# Substitutions in a minibinder against a Draconibacterium ester cyclase

The target was an ester cyclase from Draconibacterium.

Target sequence: MLETAEFKHLKEQESRNKKLIEHYYDELWNKRNGTVLDECLAPDVVYGTPNMTRNGVGEYRNLYQMYASAFGQSQVEILDLIVSNDRVFSRVLFSCVHTGELDGIPASGKAVKMQAFTAFRIANGKIVDEYELFDELGMLQQIGMELHMKDAVN

Starting binder sequence: GKSDEEAIRFLLSALDSDFAKKFARLLRAVKVDDDEDVDEFKDLLKKSQKIMANMMYQMVRDPNPKVEIDDKDINILAKAIKLKKNVTLEPKKN

This is the structural model for those sequences.
């Protein structure tokens, strides 16, 4: 059975989207090349986490610079990458070292490993939407914070 | 705490508004035992993250997903939010 022109176009789009996300992760975190943001992100990209939203590549660059200055020796490994139409879901493992200040927490020198789950939407070869979920409490524990139960109610 | 609740509501509403309604009801009703500890919270948080990651995966697969999230999973999300209010994060001391 022959594939339709629409199906071939979709498969080619999904292949390009897969390569875009792989290139994005590798350049940004393995090579620590921040210029990839202009290459891969739409100028009006929306980035979100449960705690915040950033609008536009300029705001996203500021966020990247903050994390890149706090965490050195970064590496990212793609554990799962699911591509469907104009959307991509990724599960990645970040590995890095806490070499700079993060939100008032002085550099600890400690190694950090954490997984992140990210949903992307891609339009015209650019990331237009990114929503990321990662274990922030686990990261903070690795750099020297502790979890405590509040005083019990008697 | 509030931002985590907002993220869960967003994901649940994107899949099915009935899930968001169940979550809101369970969040109001769920009680956290006095003998819950940090290890139980960490386990609950791990489970919650897996549930949320699956919701994100389903949203990518189909913009109108027919996702089955059972009541047990929604209860885990509600418990995690409730128990998080009883947890603090402090610098480790010598």
């Amino acid at each position: 059975m022959l594939e339709t022109a629409e199906f071939k176009h979709l498969k080619e789009q999904e292949s390009r989207n897969k390569k875009l996300i792989e290139h994005y992760y590798d350049e940004l975190w393995n090579k620590r090349n921040g210029t990839v943001l202009d290459e891969c992100l739409a100028p009006d990209v929306v980035y979100g986490t449960p705690n915040m939203t950033r609008n536009g590549v300029g705001e996203y660059r500021n966020l990247y610079q903050m994390y890149a200055s706090a965490f050195g020796q970064s590496q990212v490994e793609i554990l799962d990458l699911i591509v469907s139409n104009d959307r991509v879901f990724s599960r990645v493992l970040f590995s890095c070292v806490h070499t700079g200040e993060l939100d008032g927490i002085p550099a600890s020198g400690k190694a950090v490993k954490m997984q992140a789950f990210t949903a992307f939407r891609i339009a015209n070869g650019k990331i237009v939407d990114e929503y990321e979920l990662f274990d922030e409490l686990g990261m903070l524990q690795q750099i020297g914070m502790e979890l405590h139960m509040k005083d019990a109610v008697n | 705490g509030k931002s985590d609740e907002e993220a869960i509501r967003f994901l649940l509403s994107a899949l099915d508004s009935d899930f968001a309604k169940k979550f809101a009801r369970l969040l109001r009703a769920v009680k956290v035992d006095d003998d819950e500890d940090v290890d139980e919270f960490k386990d609950l948080l791990k489970k919650s993250q897996k549930i949320m990651a699956n919701m994100m995966y389903q949203m990518v697969r189909d913009p109108n997903p027919k996702v089955e999230i059972d009541d047990k999973d929604i209860n885990i999300l509600a418990k995690a939010i409730k128990l998080k209010k009883n947890v603090t994060l402090e610098p480790k001391k010598n």

All structures and changes in binding were computational predictions, and none was checked by measurement.

## 1. Binder positions 34, 56 and 90

Introducing Asp34 to Glu, Met56 to Phe and Glu90 to Asp gave a large decline in predicted binding. In the starting design, Met56 on binder helix 3 lay against target Phe89, Phe117, Thr118, Tyr131 and Leu133. Glu90, on the binder's strand, paired its backbone with target Glu146 and touched His148, while binder loop residue Asp34 had no lasting contact.

The variant could not be placed reliably on the target. A rigid ring may have fitted poorly where methionine could bend, but that substitution was not isolated. The starting design remained the incumbent.

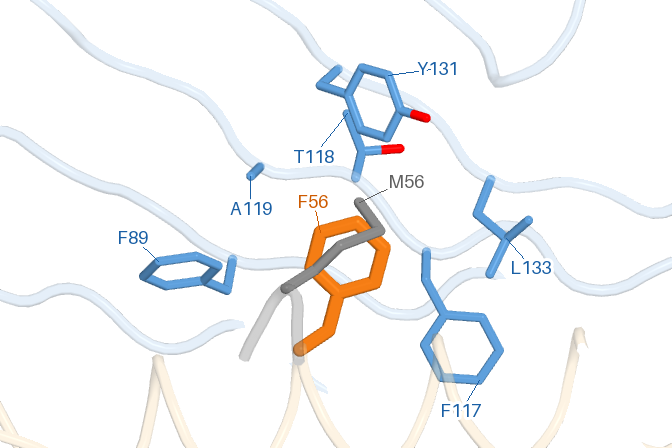
Binder Met56 to Phe near target Phe89, Phe117, Tyr131 and Leu133, with the old side chain gray, the new one orange and target residues blue. Each close-up shows one of several predicted models, with close polar atoms joined by dashes; the description keeps to bonds found in a majority of the models.

## 2. Binder positions 41, 60 and 90

Once the binder acquired Phe41 to Met, Val60 to Ile and Glu90 to Ala, the complex was predicted to be far less stable. On helix 3, Phe41 had touched target Leu137 and Leu147, and Val60 had rested on target strand residues Arg87, Val88 and Phe89.

No dependable model of the complex emerged. Isoleucine's extra carbon might have crowded the target strand, although either accompanying change could have been responsible. The incumbent was kept.

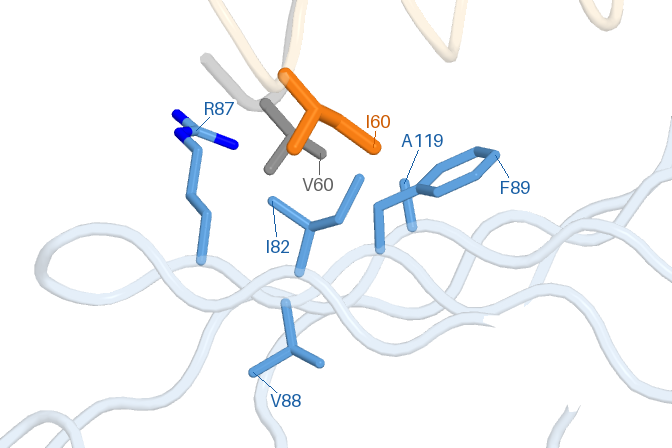
Binder Val60 to Ile near target Ile82, Arg87, Val88, Phe89 and Ala119.

## 3. Binder positions 84 and 90

For predicted binding, Lys84 to Tyr with Glu90 to Ile was strongly detrimental. Lys84 on binder helix 4 had made no consistent contact, and Glu90 had bonded to target Glu146 through backbone atoms that isoleucine also has.

The variant's placement was uncertain, and the old contacts did not explain so large a loss. Neither substitution was retained.

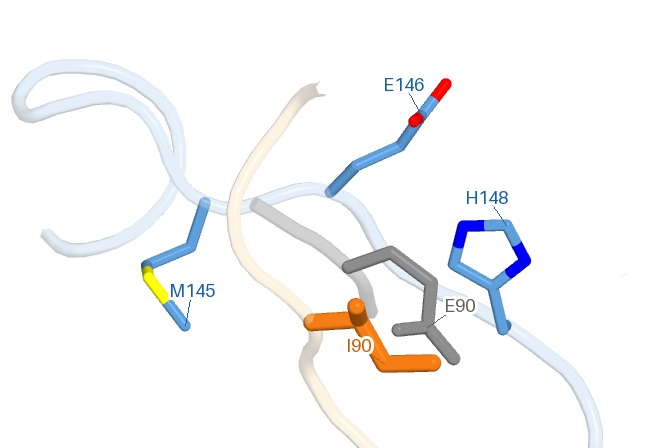
Binder Glu90 to Ile near target Met145, Glu146 and His148.

## 4. Binder positions 53, 60 and 89

Introducing Ala53 to Glu, Val60 to Lys and Leu89 to Phe produced a steep fall in computed binding. Binder Ala53 had faced target Phe117, binder Val60 had met target Arg87 through Phe89, and Leu89 on the binder strand had touched target Leu137, Met145 and Leu147.

The variant had no trustworthy bound arrangement. Burying charges beside aromatic rings plausibly carried a cost in lost hydration, though the three effects could not be separated. The incumbent stood.

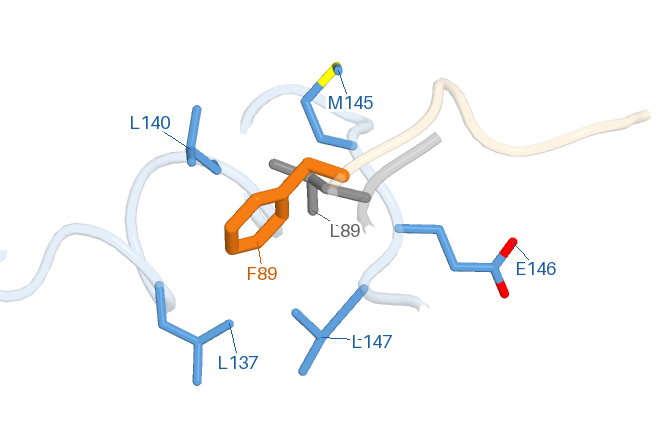
Binder Leu89 to Phe near target Leu137, Leu140, Met145 and Leu147.

## 5. Binder positions 60 and 83

With Val60 to Phe and Leu83 to Ala, the complex was expected to be less stable. Leu83 on binder helix 4 had only grazed target Met149, whereas Val60 had sat directly on target Arg87, Val88 and Phe89.

The new contacts could not be established. Every replacement of Val60 so far had been larger, suggesting limited room, but each had come with other changes. The variant was dropped.

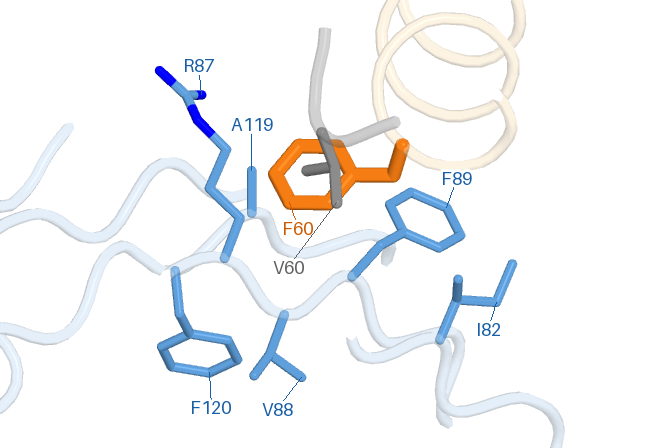
Binder Val60 to Phe near target Ile82, Arg87, Val88, Phe89 and Ala119.

## 6. Binder positions 89 and 90

For modelled binding, Leu89 to Ile with Glu90 to Arg was about neutral. Binder Ile89 kept target Met145 and Leu147 and exchanged Leu137 for Leu140. Binder Arg90 preserved the backbone pairing with target Glu146 and the contact with His148, which binder Thr88 now also touched.

One hydrophobic contact had replaced another, and position 90 apparently did not need a negative charge. The starting design remained the incumbent.

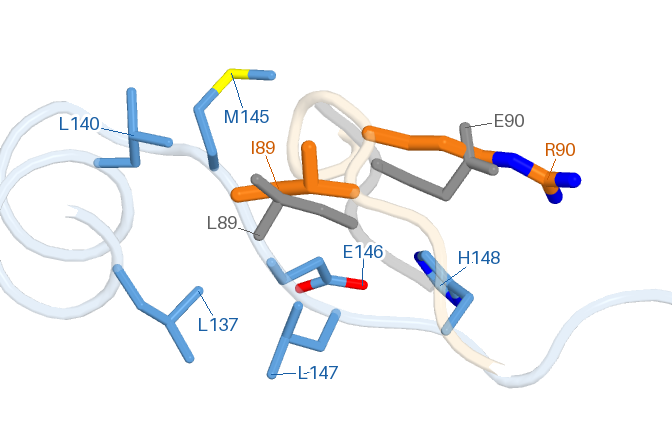
Binder Leu89 to Ile and Glu90 to Arg near target Leu137, Leu140 and Met145 through His148.

## 7. Binder positions 49, 86 and 90

Introducing Gln49 to Leu, Asn86 to Leu and Glu90 to Lys gave an improvement in predicted binding. On helix 3, Gln49 had hydrogen-bonded to target Asp135; leucine instead lay against both Asp135 and Phe117. Binder positions 86 and 90 kept their backbone bonds to target Lys150 and Glu146, respectively. Binder Thr88 gained contact with target His148, and binder Phe41 lost target Leu137.

Leu49 may have extended the helix's hydrophobic face, and Lys90 may have suited the acidic target Glu146, although no salt bridge appeared. Neither effect was isolated. This variant became the incumbent, with all three substitutions.

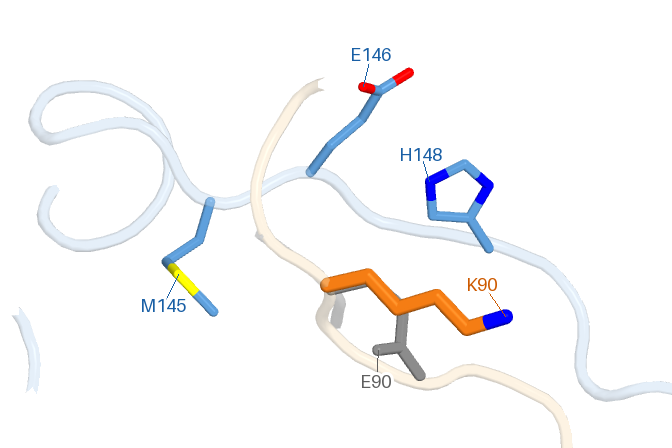
Binder Glu90 to Lys near target Met145, Glu146 and His148.

## 8. Binder positions 41 and 89

When the binder acquired Phe41 to Ile and Leu89 to Trp, the modelled complex became more stable. Trp89 kept leucine's contacts with target Leu137, Met145 and Leu147 and added Leu140, Gln141 and Glu146. Binder position 41 switched from target Leu147 to Met149.

Nearby, binder Lys42 and Lys46 replaced Leu45 against target Leu137, binder Leu86 reached target Met149, and binder Thr88 stopped packing against target His148. The broad indole probably filled the space between the target's helix and strand more fully, perhaps helped by the smaller Ile41. Both substitutions entered the incumbent.

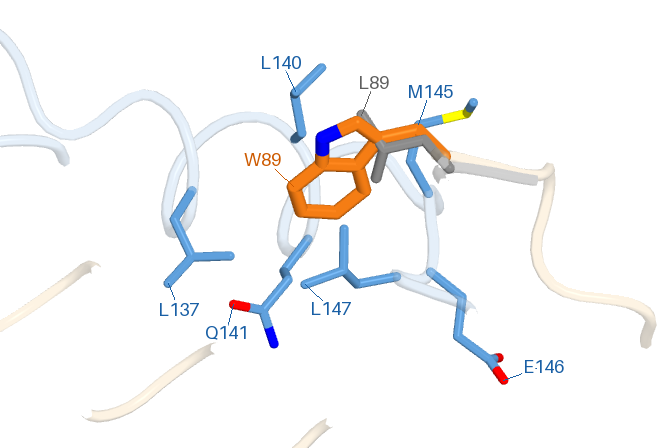
Binder Leu89 to Trp near target Leu137, Leu140, Gln141 and Met145 through Leu147.

## 9. Binder positions 11, 36 and 59

For predicted binding, the combination of Leu11 to Phe, Glu36 to Leu and Met59 to Tyr was roughly neutral. On helix 1, Phe11 reached target Tyr131, where leucine had lacked a steady partner. On helix 3, Tyr59 turned a glancing contact with target Arg87 into a backbone hydrogen bond. Binder loop position 36 still only brushed target Met149.

Binder Asp4 and Lys42 gained hydrogen bonds to target Pro50 and Gln141, respectively. Binder Ala7 moved from target Pro50 to Tyr131, and binder Leu86 lost target Met149. The contacts did not show why the additions brought no net gain, and the incumbent was unchanged.

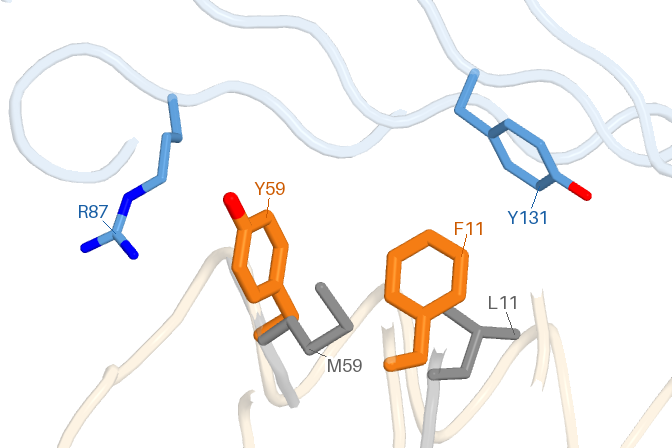
Binder Leu11 to Phe and Met59 to Tyr near target Arg87 and Tyr131.

## 10. Binder positions 60, 87 and 92

Introducing Val60 to Gln, Val87 to Phe and Lys92 to His led to a large drop in expected binding. Val87 on the binder strand had fitted against target Leu147, His148 and Met149. Lys92, in the following loop, had paired its backbone with target Gly144 and touched Glu146.

No reliable binding geometry was found. A bulky ring at binder position 87 or a longer, polar residue against target Phe89 could each have disturbed the fit, but the cause stayed unresolved. The incumbent was kept.

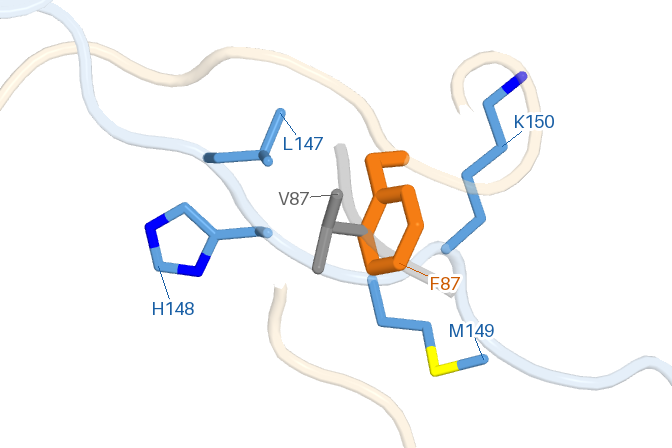
Binder Val87 to Phe near target Leu147, His148, Met149 and Lys150.

## 11. Binder positions 49, 90 and 92

With Leu49 to Phe, Lys90 to Asp and Lys92 to Leu, the complex was computed to be much less stable. Phe49 touched target Phe117, Leu133, Phe134 and Asp135, as leucine did in the incumbent, and Asp90 also kept its predecessor's contacts. Leu92, however, lost both the backbone bond to target Gly144 and the contact with Glu146.

Binder Lys42 and Arg61 lost their links to target Leu137 and Ser84, respectively, while binder Met56 gained target Phe117. Removing two lysines and adding an acid near target Glu146 may have loosened the end of the strand pairing. The variant was discarded.

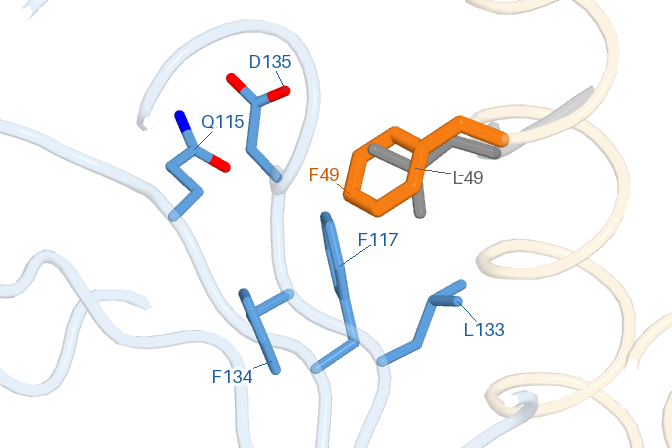
Binder Leu49 to Phe near target Gln115, Phe117, Leu133, Phe134 and Asp135.

## 12. Binder positions 42, 49 and 87

For computed binding, the set of Lys42 to Gly, Leu49 to Phe and Val87 to Pro was severely detrimental. Binder Lys42 had lain against target Leu137 and Leu147, and binder Val87 against target Leu147 through Met149.

The variant's position on the target was unresolved. Glycine tends to destabilize helices and proline disrupts strands, so both supporting elements may have suffered. Phe49 had now appeared in two large losses, though never alone. The incumbent stood.

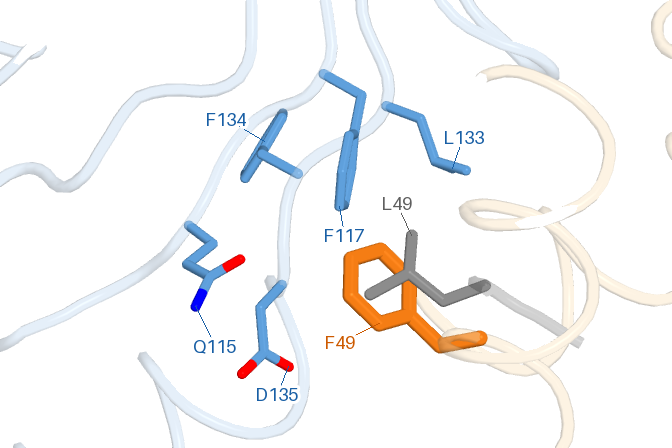
Binder Leu49 to Phe beside target Gln115, Phe117 and Leu133 through Asp135.

## 13. Binder positions 42 and 61

Introducing Lys42 to Glu and Arg61 to Lys, both on helix 3, gave no clear shift in predicted binding. Glu42 kept target Leu137, lost Leu147 and hydrogen-bonded to Gln141. Lys61 only skimmed target Ser84, where arginine had made a backbone hydrogen bond, and binder Val87 lost target Met149.

The gains and losses may have offset each other. Neither substitution was carried forward.

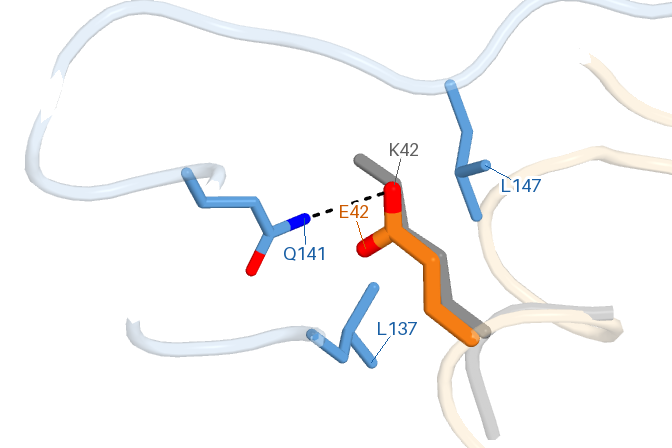
Binder Lys42 to Glu near target Leu137, Gln141 and Leu147.

## 14. Binder positions 15 and 56

After the binder acquired Leu15 to His and Met56 to Leu, the complex was predicted to be about as stable as before. Position 15 on helix 1 had no persistent contact in either form. Leu56 matched methionine's contacts with target Phe89, Thr118, Ala119, Tyr131 and Leu133, although binder Leu49 lost target Leu133.

This patch seemed to accept another aliphatic side chain of similar size. The incumbent was retained.

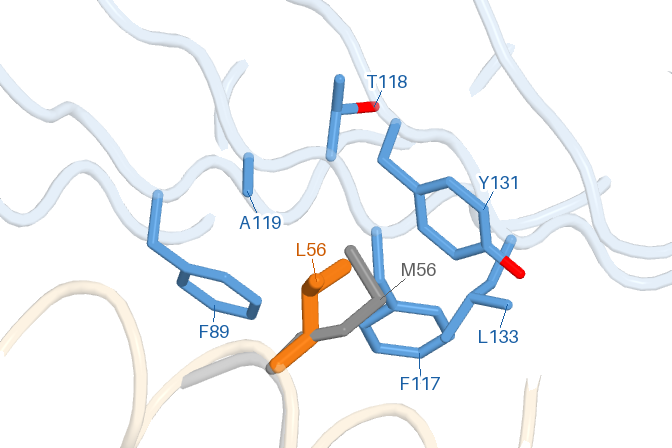
Binder Met56 to Leu near target Phe89, Thr118, Ala119, Tyr131 and Leu133.

## 15. Binder positions 11, 59 and 88

For predicted binding, the combination of Leu11 to Phe, Met59 to Tyr and Thr88 to Glu was beneficial. Previously unengaged, binder position 11 now covered target Gly48, Thr49, Pro50 and Tyr131. Binder Tyr59 made a backbone hydrogen bond to target Arg87 and leaned on Arg87 and Ala119. Binder Glu88 kept threonine's backbone pairing with target His148 and its contact with Lys150.

Binder Ala7 shifted from target Pro50 to Asn51 and Met52, and binder Ile8 gained a backbone bond with target Pro50. Binder Met56 lost target Tyr131, and binder Arg61 lost its bond to target Ser84.

The same aromatic pair had been neutral in variant 9, so the difference lay in adding Glu88, keeping Glu36, or both. Attraction to target Lys150 was plausible, though no salt bridge appeared. All three substitutions were carried forward.

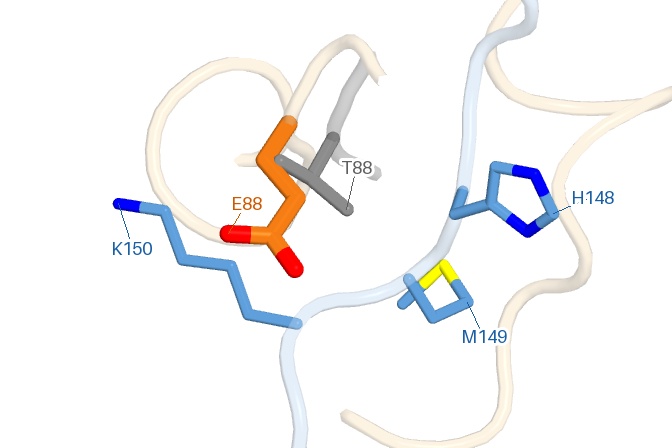
Binder Thr88 to Glu near target His148, Met149 and Lys150.

## The best design and what the predictions favored

Variant 15 was the best overall, with far better predicted binding than the start. It carried Phe11, Ile41, Leu49, Tyr59, Leu86, Glu88, Trp89 and Lys90.

Final binder sequence: GKSDEEAIRFFLSALDSDFAKKFARLLRAVKVDDDEDVDEIKDLLKKSLKIMANMMYQYVRDPNPKVEIDDKDINILAKAIKLKKLVEWKPKKN

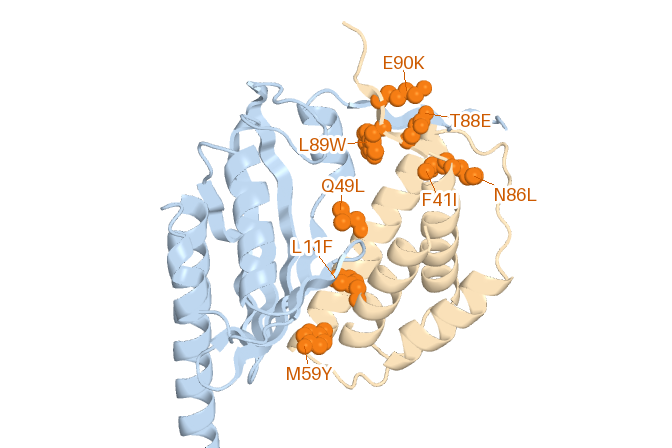
The whole final complex, with the target pale blue, the binder pale orange and side chains that differ from the start as orange spheres.

The predictions favored a binder strand paired backbone to backbone with target Gly144 through Lys150. Along it, the preferred residues were compact Val87 and broad Trp89, the latter lying between target Leu137, Leu140, Met145 and Leu147. The favored charges appeared complementary, with binder Glu88 near target Lys150 and binder Lys90 and Lys92 near target Glu146.

They also favored a hydrophobic face on helix 3 against target Phe89, Phe117 and Leu133: leucine at 49, alanine at 53, methionine or leucine at 56 and valine at 60. Binder Phe11 and Tyr59 extended the interface over target Pro50, Tyr131 and Arg87, though their benefit depended on context.

The predictions disfavored variants that enlarged binder Val60, charged position 53, put phenylalanine at 49, 56 or 87, put aspartate or a nonpolar residue at 90, replaced Lys92, or introduced Gly42 and Pro87. Every variant combined substitutions, so these preferences for individual positions remained inferences.